# Mutation review of a minibinder against QueH

The target was epoxyqueuosine reductase QueH from Thermotoga maritima.

Target sequence: MGTVLIHVCCAPDLLTTIFHVRDAEFFFYNPNIQPLSEYEKRREAVDKVANHFSLNVRYGEYSTEEIRKWYTAVKDYKDLGEGSKRCERCISFLLERTAQEARKRGHESFSTTLLASPRKNLPMIENIGKTIEEKYGVKFFFKNFRKGGAYQEGVRLSKELGIYRQNYCGCVFSLLERREKHAEISRKRGHM

Starting binder sequence: DELDLLYSVVEYARSKGTDLTFKEFKDLAREYLDEKGYDDFEAFTKDLPVFYFVFFDDDDDDI

In silico complex, binder last:
Amino acid sequence: MGTVLIHVCCAPDLLTTIFHVRDAEFFFYNPNIQPLSEYEKRREAVDKVANHFSLNVRYGEYSTEEIRKWYTAVKDYKDLGEGSKRCERCISFLLERTAQEARKRGHESFSTTLLASPRKNLPMIENIGKTIEEKYGVKFFFKNFRKGGAYQEGVRLSKELGIYRQNYCGCVFSLLERREKHAEISRKRGHM
Amino acid sequence: DELDLLYSVVEYARSKGTDLTFKEFKDLAREYLDEKGYDDFEAFTKDLPVFYFVFFDDDDDDI
């Protein structure tokens, strides 16, 4: 058995994930997060968790080239909203890169902290993982990471450790959609 | 906030032209930020490509 390589989306989901799997290598790779300041907040939070629990975290590239690759993967679906085909393509992109890294480094399997998220469609992620497994010959380790009290423990540890908690998925499209929602709320409050 | 600044950069660039290359957009962004007194342009440049793609033209091979 090689260790599993687990994609890390954020610190709160990492905390939930390690309830179930700690003997792993973690891969923080998120060119989908904008702006840079938000990326840095999430990276710093992950680093804090990693230091506290002595986790082995590899930090992936966050460059214009990687951001362009991500954008190209999702741009045709940019207007479909959060949770749509856009997010499916985003997750596919991240997990494909994770499987590629796992293959390169000799890991037998890969997974993702997205399986700890209460907002994600786990059957969809499982299907993506299986497709990538067939393509790269690296097993997709599927588990509902939020079960067994893990989600509650992750929330407790997040508060105890003062971990930054994000308030949008991270991508420019989600950011712009959040801004439009706030503008709509302000217009409704301003109507007399 | 940071998003408001990015929108201001986009508005400034649009006032200068409609068919900007990324290089032209980046140069205008630097000009705008220098005028406003921002001194961390290099960190800011990481955000410029996605805003260029979203608001101008996502086919520029020179990015």

All structures and effects on binding described here are computed predictions, not measurements.

## Round 1: Y7F and V54A

Together, Y7F and V54A were expected to weaken the complex greatly. In the starting binder, Tyr7 on helix 1 lay against the target's Leu176 and Arg179, and Val54 on helix 3 against the target's Val172 and Phe173. The variant could not be placed reliably. Shrinking valine may have cost hydrophobic contact, but this round could not separate the two mutations.

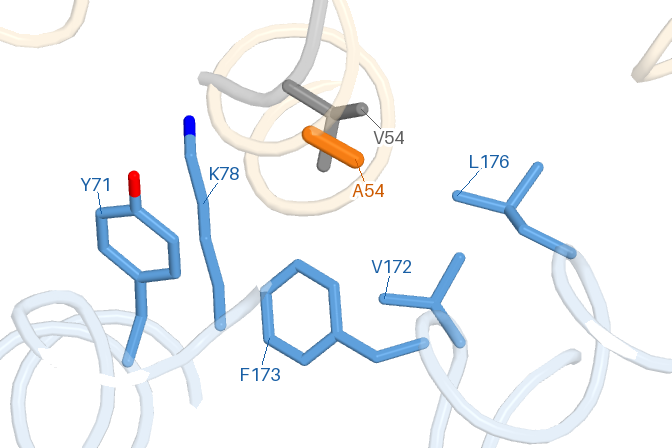
V54A near target Tyr71, Val172 and Phe173, with the old side chain gray, the new one orange and target residues blue. In every panel, a dashed line is a polar contact in that particular model; the discussion ignores those that don't recur across predictions.

## Round 2: F53W

With F53W in place, the binder was predicted to outbind the running best. Phe53, on helix 3, had rested against the target's Arg68 and Tyr71, with a backbone hydrogen bond to the latter. Tryptophan kept these contacts and also reached target Thr64 and Ile67, suggesting that its larger ring covered more of that helix. F53W was carried forward.

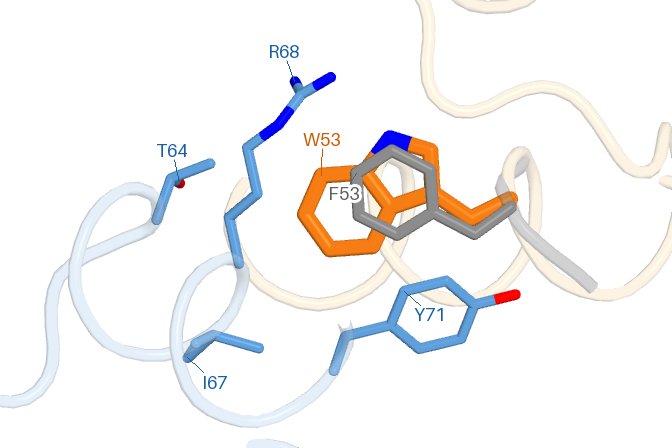
F53W beside target Thr64, Ile67, Arg68 and Tyr71.

## Round 3: Y7E

The Y7E variant was expected to bind on par with the running best. Glutamate gave up tyrosine's contact with target Leu176 but stayed against target Arg179, now forming a salt bridge. The charge pairing may have offset the lost hydrophobic contact. The mutation was not kept.

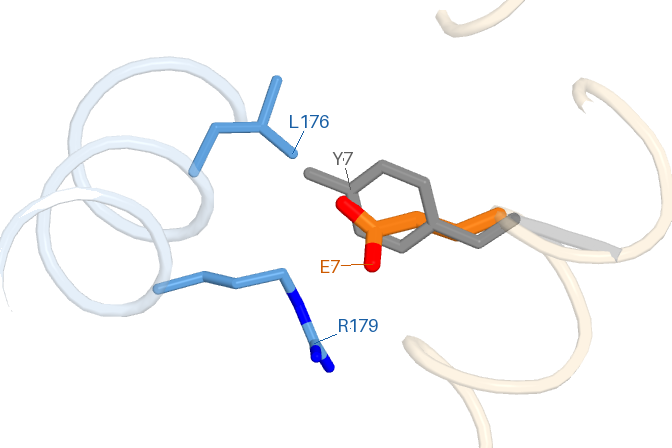
Y7E beside target Leu176 and Arg179.

## Round 4: E2I and V54A

The E2I and V54A variant was modelled as associating less readily than the running best. On helix 1, Ile2 exchanged glutamate's hydrogen bond to target Ser37 for contact with target Pro35. Ala54 still touched the target's Val172 and Phe173. Elsewhere, binder Asp4 lost its salt bridge to target Arg179, and binder Tyr7 and Phe55 both left target Leu176. These losses may have outweighed the new contacts, and the pair was dropped.

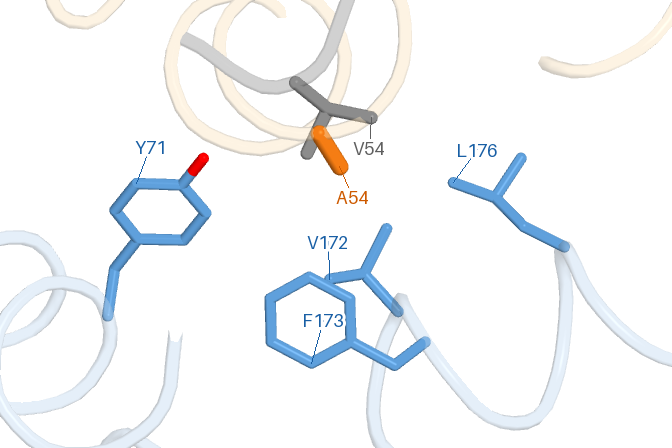
V54A with target Tyr71, Val172, Phe173 and Leu176.

## Round 5: Y7F

Y7F alone was expected to leave the complex about as strong as before. Phenylalanine met the target's Leu176 and Arg179 just as tyrosine had, so the hydroxyl seemed dispensable. This pointed to V54A, or the combination, as the problem in round 1, although that binder lacked Trp53. The running best stayed as it was.

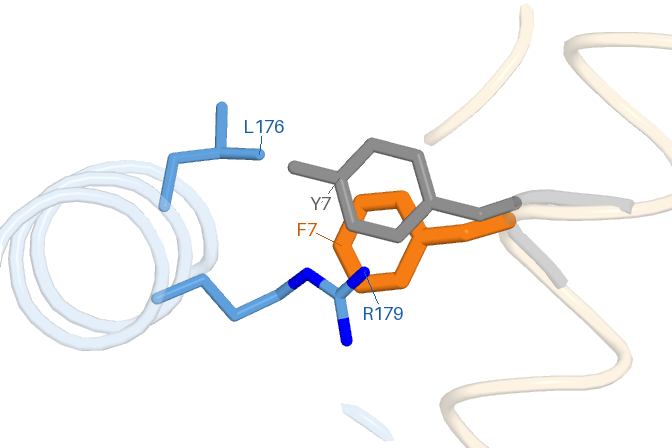
Y7F beside target Leu176 and Arg179.

## Round 6: Y7Q and V54D

With Y7Q and V54D in place, the binder was predicted to fall far short of the running best. No dependable binding arrangement emerged. Since binder position 7 had tolerated glutamate, the likelier cause was Asp54, which would bring a charge against the target's nonpolar Val172 and Phe173. Neither mutation was isolated, and neither was kept.

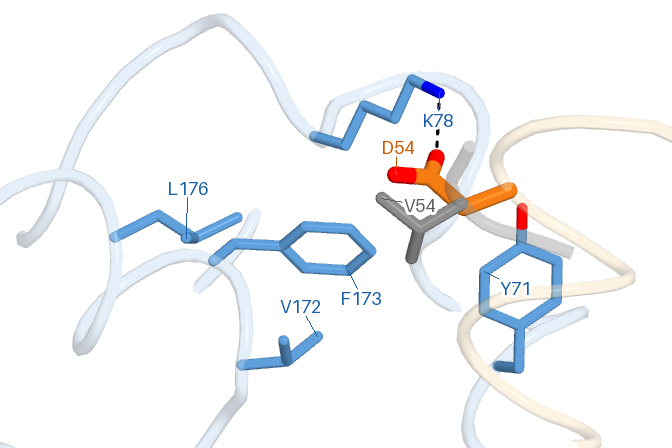
V54D near target Tyr71, Val172, Phe173 and Leu176.

## Round 7: Y7F and D60V

The Y7F and D60V variant was expected to bind slightly more strongly than the running best. Phe7 retained the contacts with target Leu176 and Arg179. In the binder's C-terminal loop, Asp60 had only grazed target Arg68, whereas valine made a backbone hydrogen bond to it and settled against both it and target Tyr71. Y7F alone had been neutral, so the gain probably came from a better seated loop, perhaps with help from Phe7. Both mutations were carried forward.

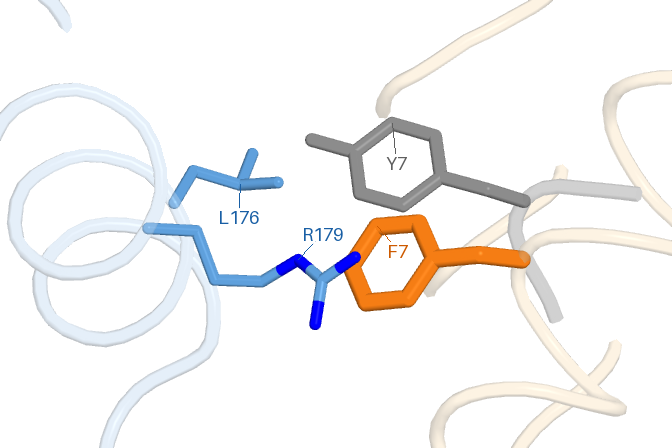
Y7F with target Leu176 and Arg179.

## Round 8: T18D and V60P

The T18D and V60P variant was modelled as associating about as readily as the running best. Binder loop position 18 had no lasting target contact before or after. Pro60 lost valine's backbone hydrogen bond but lay against the target's Arg68, Tyr71 and Lys75, so wider contact may have compensated. Neither mutation was adopted.

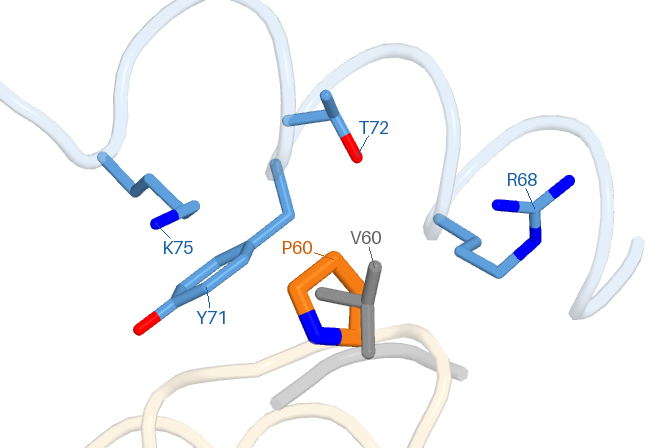
V60P among target Arg68, Tyr71, Thr72 and Lys75.

## Round 9: E2I and V54A

On the updated running best, E2I and V54A were expected to leave binding essentially unchanged. Binder position 2 only brushed target Ser37 with either side chain, so unlike in round 4 there was no hydrogen bond to lose. Ala54 stayed against target Val172 and replaced packing on target Tyr71 with a backbone hydrogen bond. Either difference might explain the milder result. The pair was not kept.

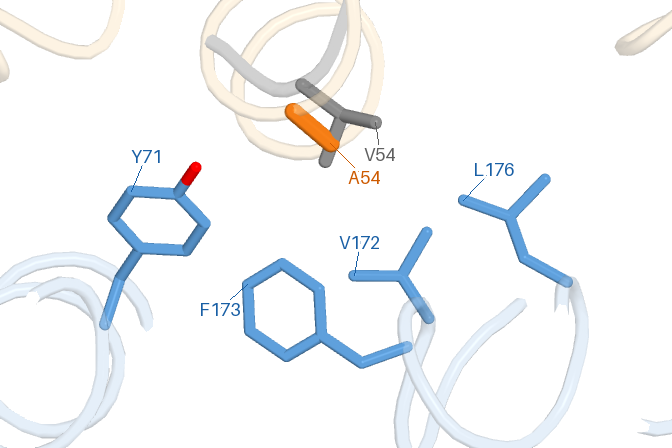
V54A beside target Tyr71, Val172, Phe173 and Leu176.

## Round 10: A43S

With A43S in place, the binder was predicted to match the running best. This helix 3 position sat at the edge of the interface, hardly reaching target Leu36 as either alanine or serine. The added hydroxyl found no evident partner on the target, and alanine was retained.

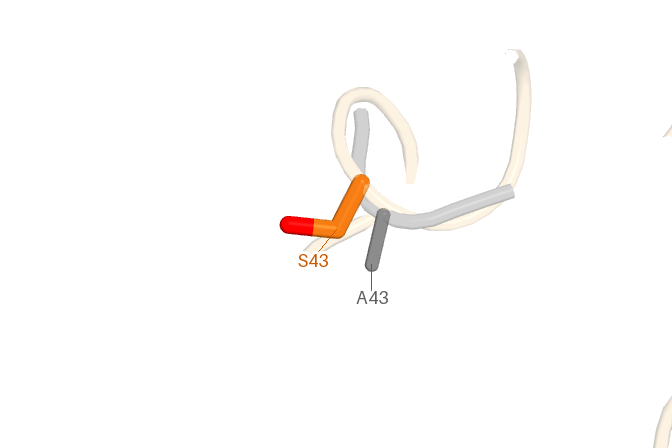
A43S, with no target residue close enough to be drawn.

## Round 11: K46W, D47M and W53D

The K46W, D47M and W53D variant was expected to bind far more weakly than the running best. All three changed helix 3. Binder Lys46 and Asp47 had hydrogen bonded to the target backbone at Tyr62 and Leu36, respectively, while Trp53 had covered target Ile67, Arg68 and Tyr71. The variant had no trustworthy placement and was discarded. Replacing the large ring with a small charged group was a plausible cause, though the other mutations may have contributed.

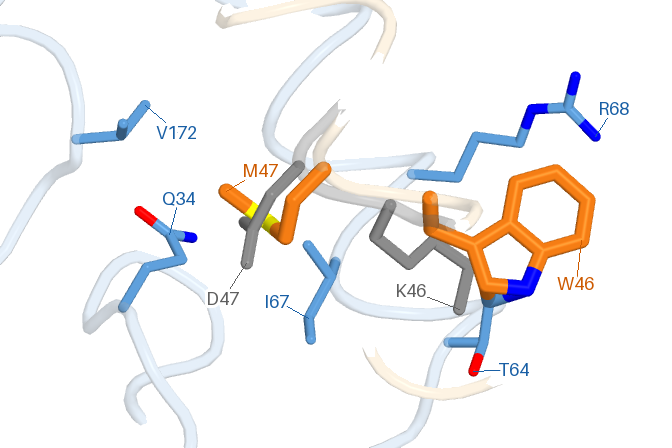
K46W and D47M, with the old binder laid onto the new pose, near target Gln34, Thr64, Ile67, Arg68 and Val172.

## Round 12: D4E, K46N and D58Q

The D4E, K46N and D58Q variant was modelled as associating far less readily than the running best. On helix 1, Glu4 preserved the salt bridge to target Arg179. Asn46 hydrogen bonded to target Thr64 instead of the target's Tyr62 backbone. In the loop, Gln58 lost aspartate's backbone hydrogen bond to target Lys75 and most contact with target Tyr71, while binder Val60 stopped packing against target Arg68 and Tyr71. A loosened loop could explain the decline, but no single mutation could be blamed. None was kept.

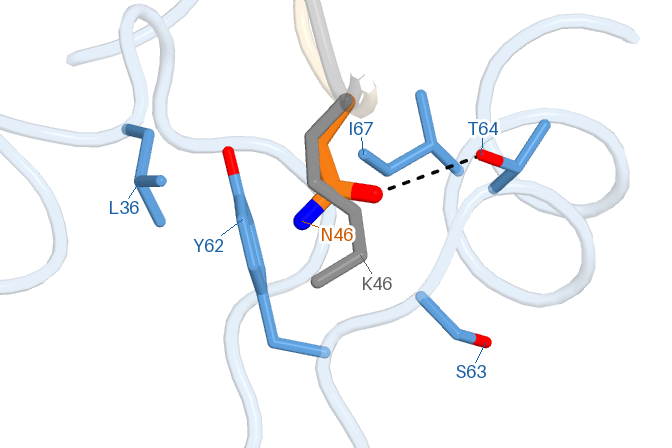
K46N among target Leu36, Tyr62, Ser63, Thr64 and Ile67.

## Round 13: L3E, K46A and V50I

L3E, K46A and V50I were together expected to strengthen the complex. On helix 1, Glu3 gave up leucine's contact with target Pro35, stayed against target Leu175 and formed salt bridges with target Arg178 and Arg179. Ala46 touched target Leu36 in place of lysine's partners, target Tyr62 and Ser63. On helix 3, Ile50 kept valine's contacts with target Gln34 and Val172 and extended to target Ile67 and Tyr71.

Better charge pairing and fuller hydrophobic packing were both plausible contributors, with their shares unresolved. All three mutations were carried forward.

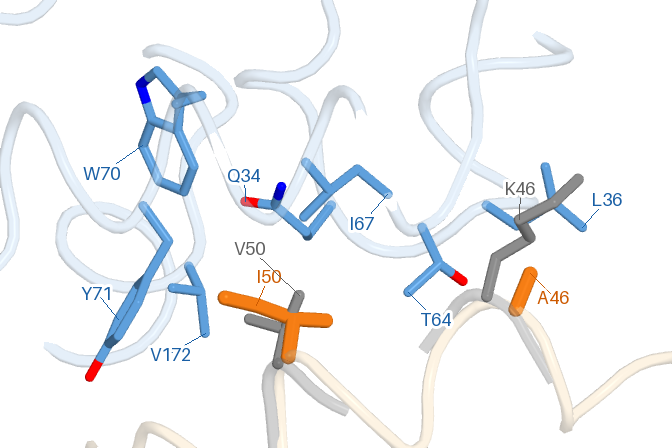
V50I and K46A near target Gln34, Leu36, Ile67, Tyr71 and Val172.

## Round 14: E2I

With E2I alone, the binder was predicted to match the running best. Isoleucine rested against target Ser37, which glutamate had only skimmed, while binder Glu3 lost its salt bridge to target Arg178. These small changes may have cancelled, and the mutation was set aside.

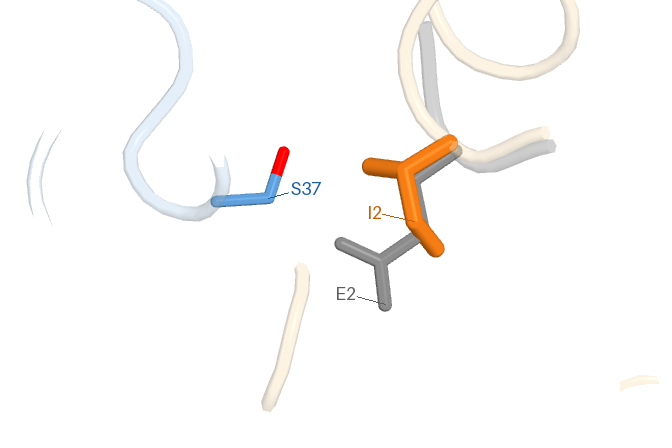
E2I beside target Ser37.

## Round 15: E35L and V54A

The E35L and V54A variant was expected to bind more weakly than the running best. Binder position 35, on helix 2, made no consistent target contact in either form. Ala54 kept target Val172 but no longer reached target Phe173. Thinner hydrophobic packing was the more direct explanation, although an indirect effect of E35L remained possible. Both were dropped.

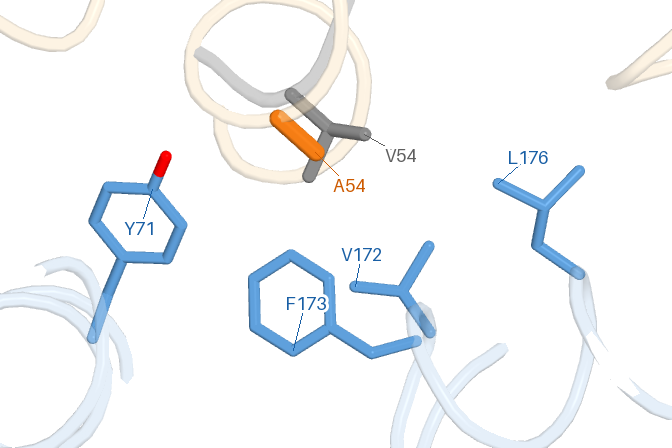
V54A near target Tyr71, Val172, Phe173 and Leu176.

## Round 16: A43S, T45D and D59N

The A43S, T45D and D59N variant was modelled as associating about as readily as the running best. On helix 3, Ser43 and Asp45 only grazed target Leu36 and Thr64, respectively, and binder loop position 59 had no stable partner before or after. Binder Asp58 gained a salt bridge to target Lys75, while binder Glu3 lost one to target Arg178. The peripheral sites and offsetting changes probably explained the tie, and nothing was adopted.

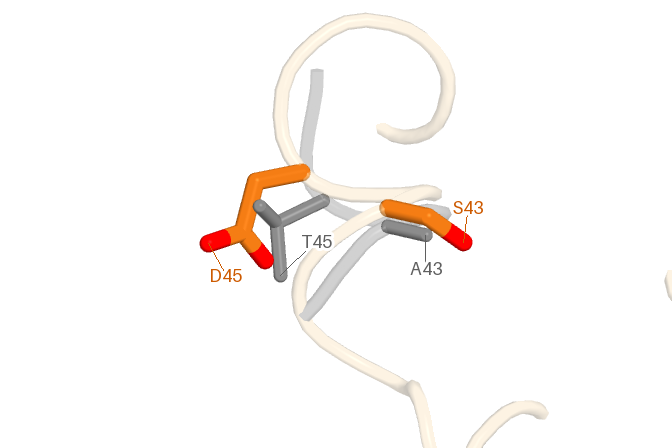
A43S and T45D, with no target residue near enough to be drawn.

## Round 17: E11D and V54A

E11D and V54A were together expected to weaken the complex. Binder position 11, on helix 1, had no persistent target contact with either acid. Ala54 again held target Val172 and lost target Phe173. Seeing the same loss with a different companion mutation strengthened the case for valine, and the running best was retained.

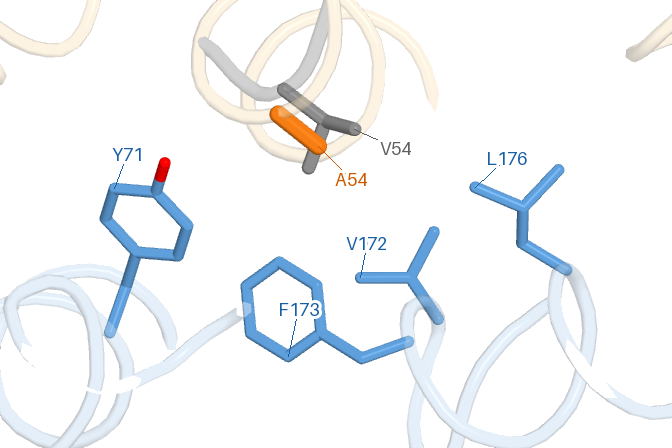
V54A alongside target Tyr71, Val172, Phe173 and Leu176.

## Final design: L3E, Y7F, K46A, V50I, F53W and D60V

The best design overall came from round 13. It was predicted to bind far better than the starting binder, with a confidently modelled interface.

Final binder sequence: DEEDLLFSVVEYARSKGTDLTFKEFKDLAREYLDEKGYDDFEAFTADLPIFYWVFFDDDVDDI

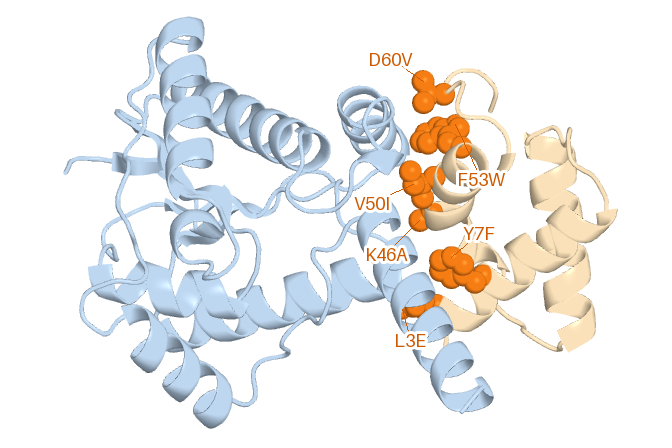
The final complex, with the target pale blue, the binder pale orange and side chains that differ from the start as orange spheres.

## What the predictions favored against QueH

Binder helix 3 carried the hydrophobic center of the interface. The predictions favored tryptophan at 53 against target Ile67, Arg68 and Tyr71, the only gain from a lone mutation. They also favored branched aliphatic residues facing target Val172: isoleucine at 50, as part of a triple mutation, and valine at 54, which also reached target Phe173. Binder Phe51 and Phe55 extended this surface, and binder Asp47 hydrogen bonded to the target's Leu36 backbone, though none was varied alone.

On helix 1, the favored design had acidic residues at 3 and 4 facing the target's Arg178 and Arg179 patch. Binder position 7 accepted either an aromatic ring or glutamate. In the loop, Asp58 and Val60 lay along target Arg68, Tyr71 and Lys75, with proline tolerated at 60. Changes at binder positions 18, 43, 45 and 59 made little difference, as did E2I alone.

The predictions argued against aspartate at binder positions 53 or 54 and against loosening the loop, although that evidence came from combined mutations. Alanine at 54 was also best avoided: it was tolerated once, but every other variant carrying it was predicted to bind more weakly.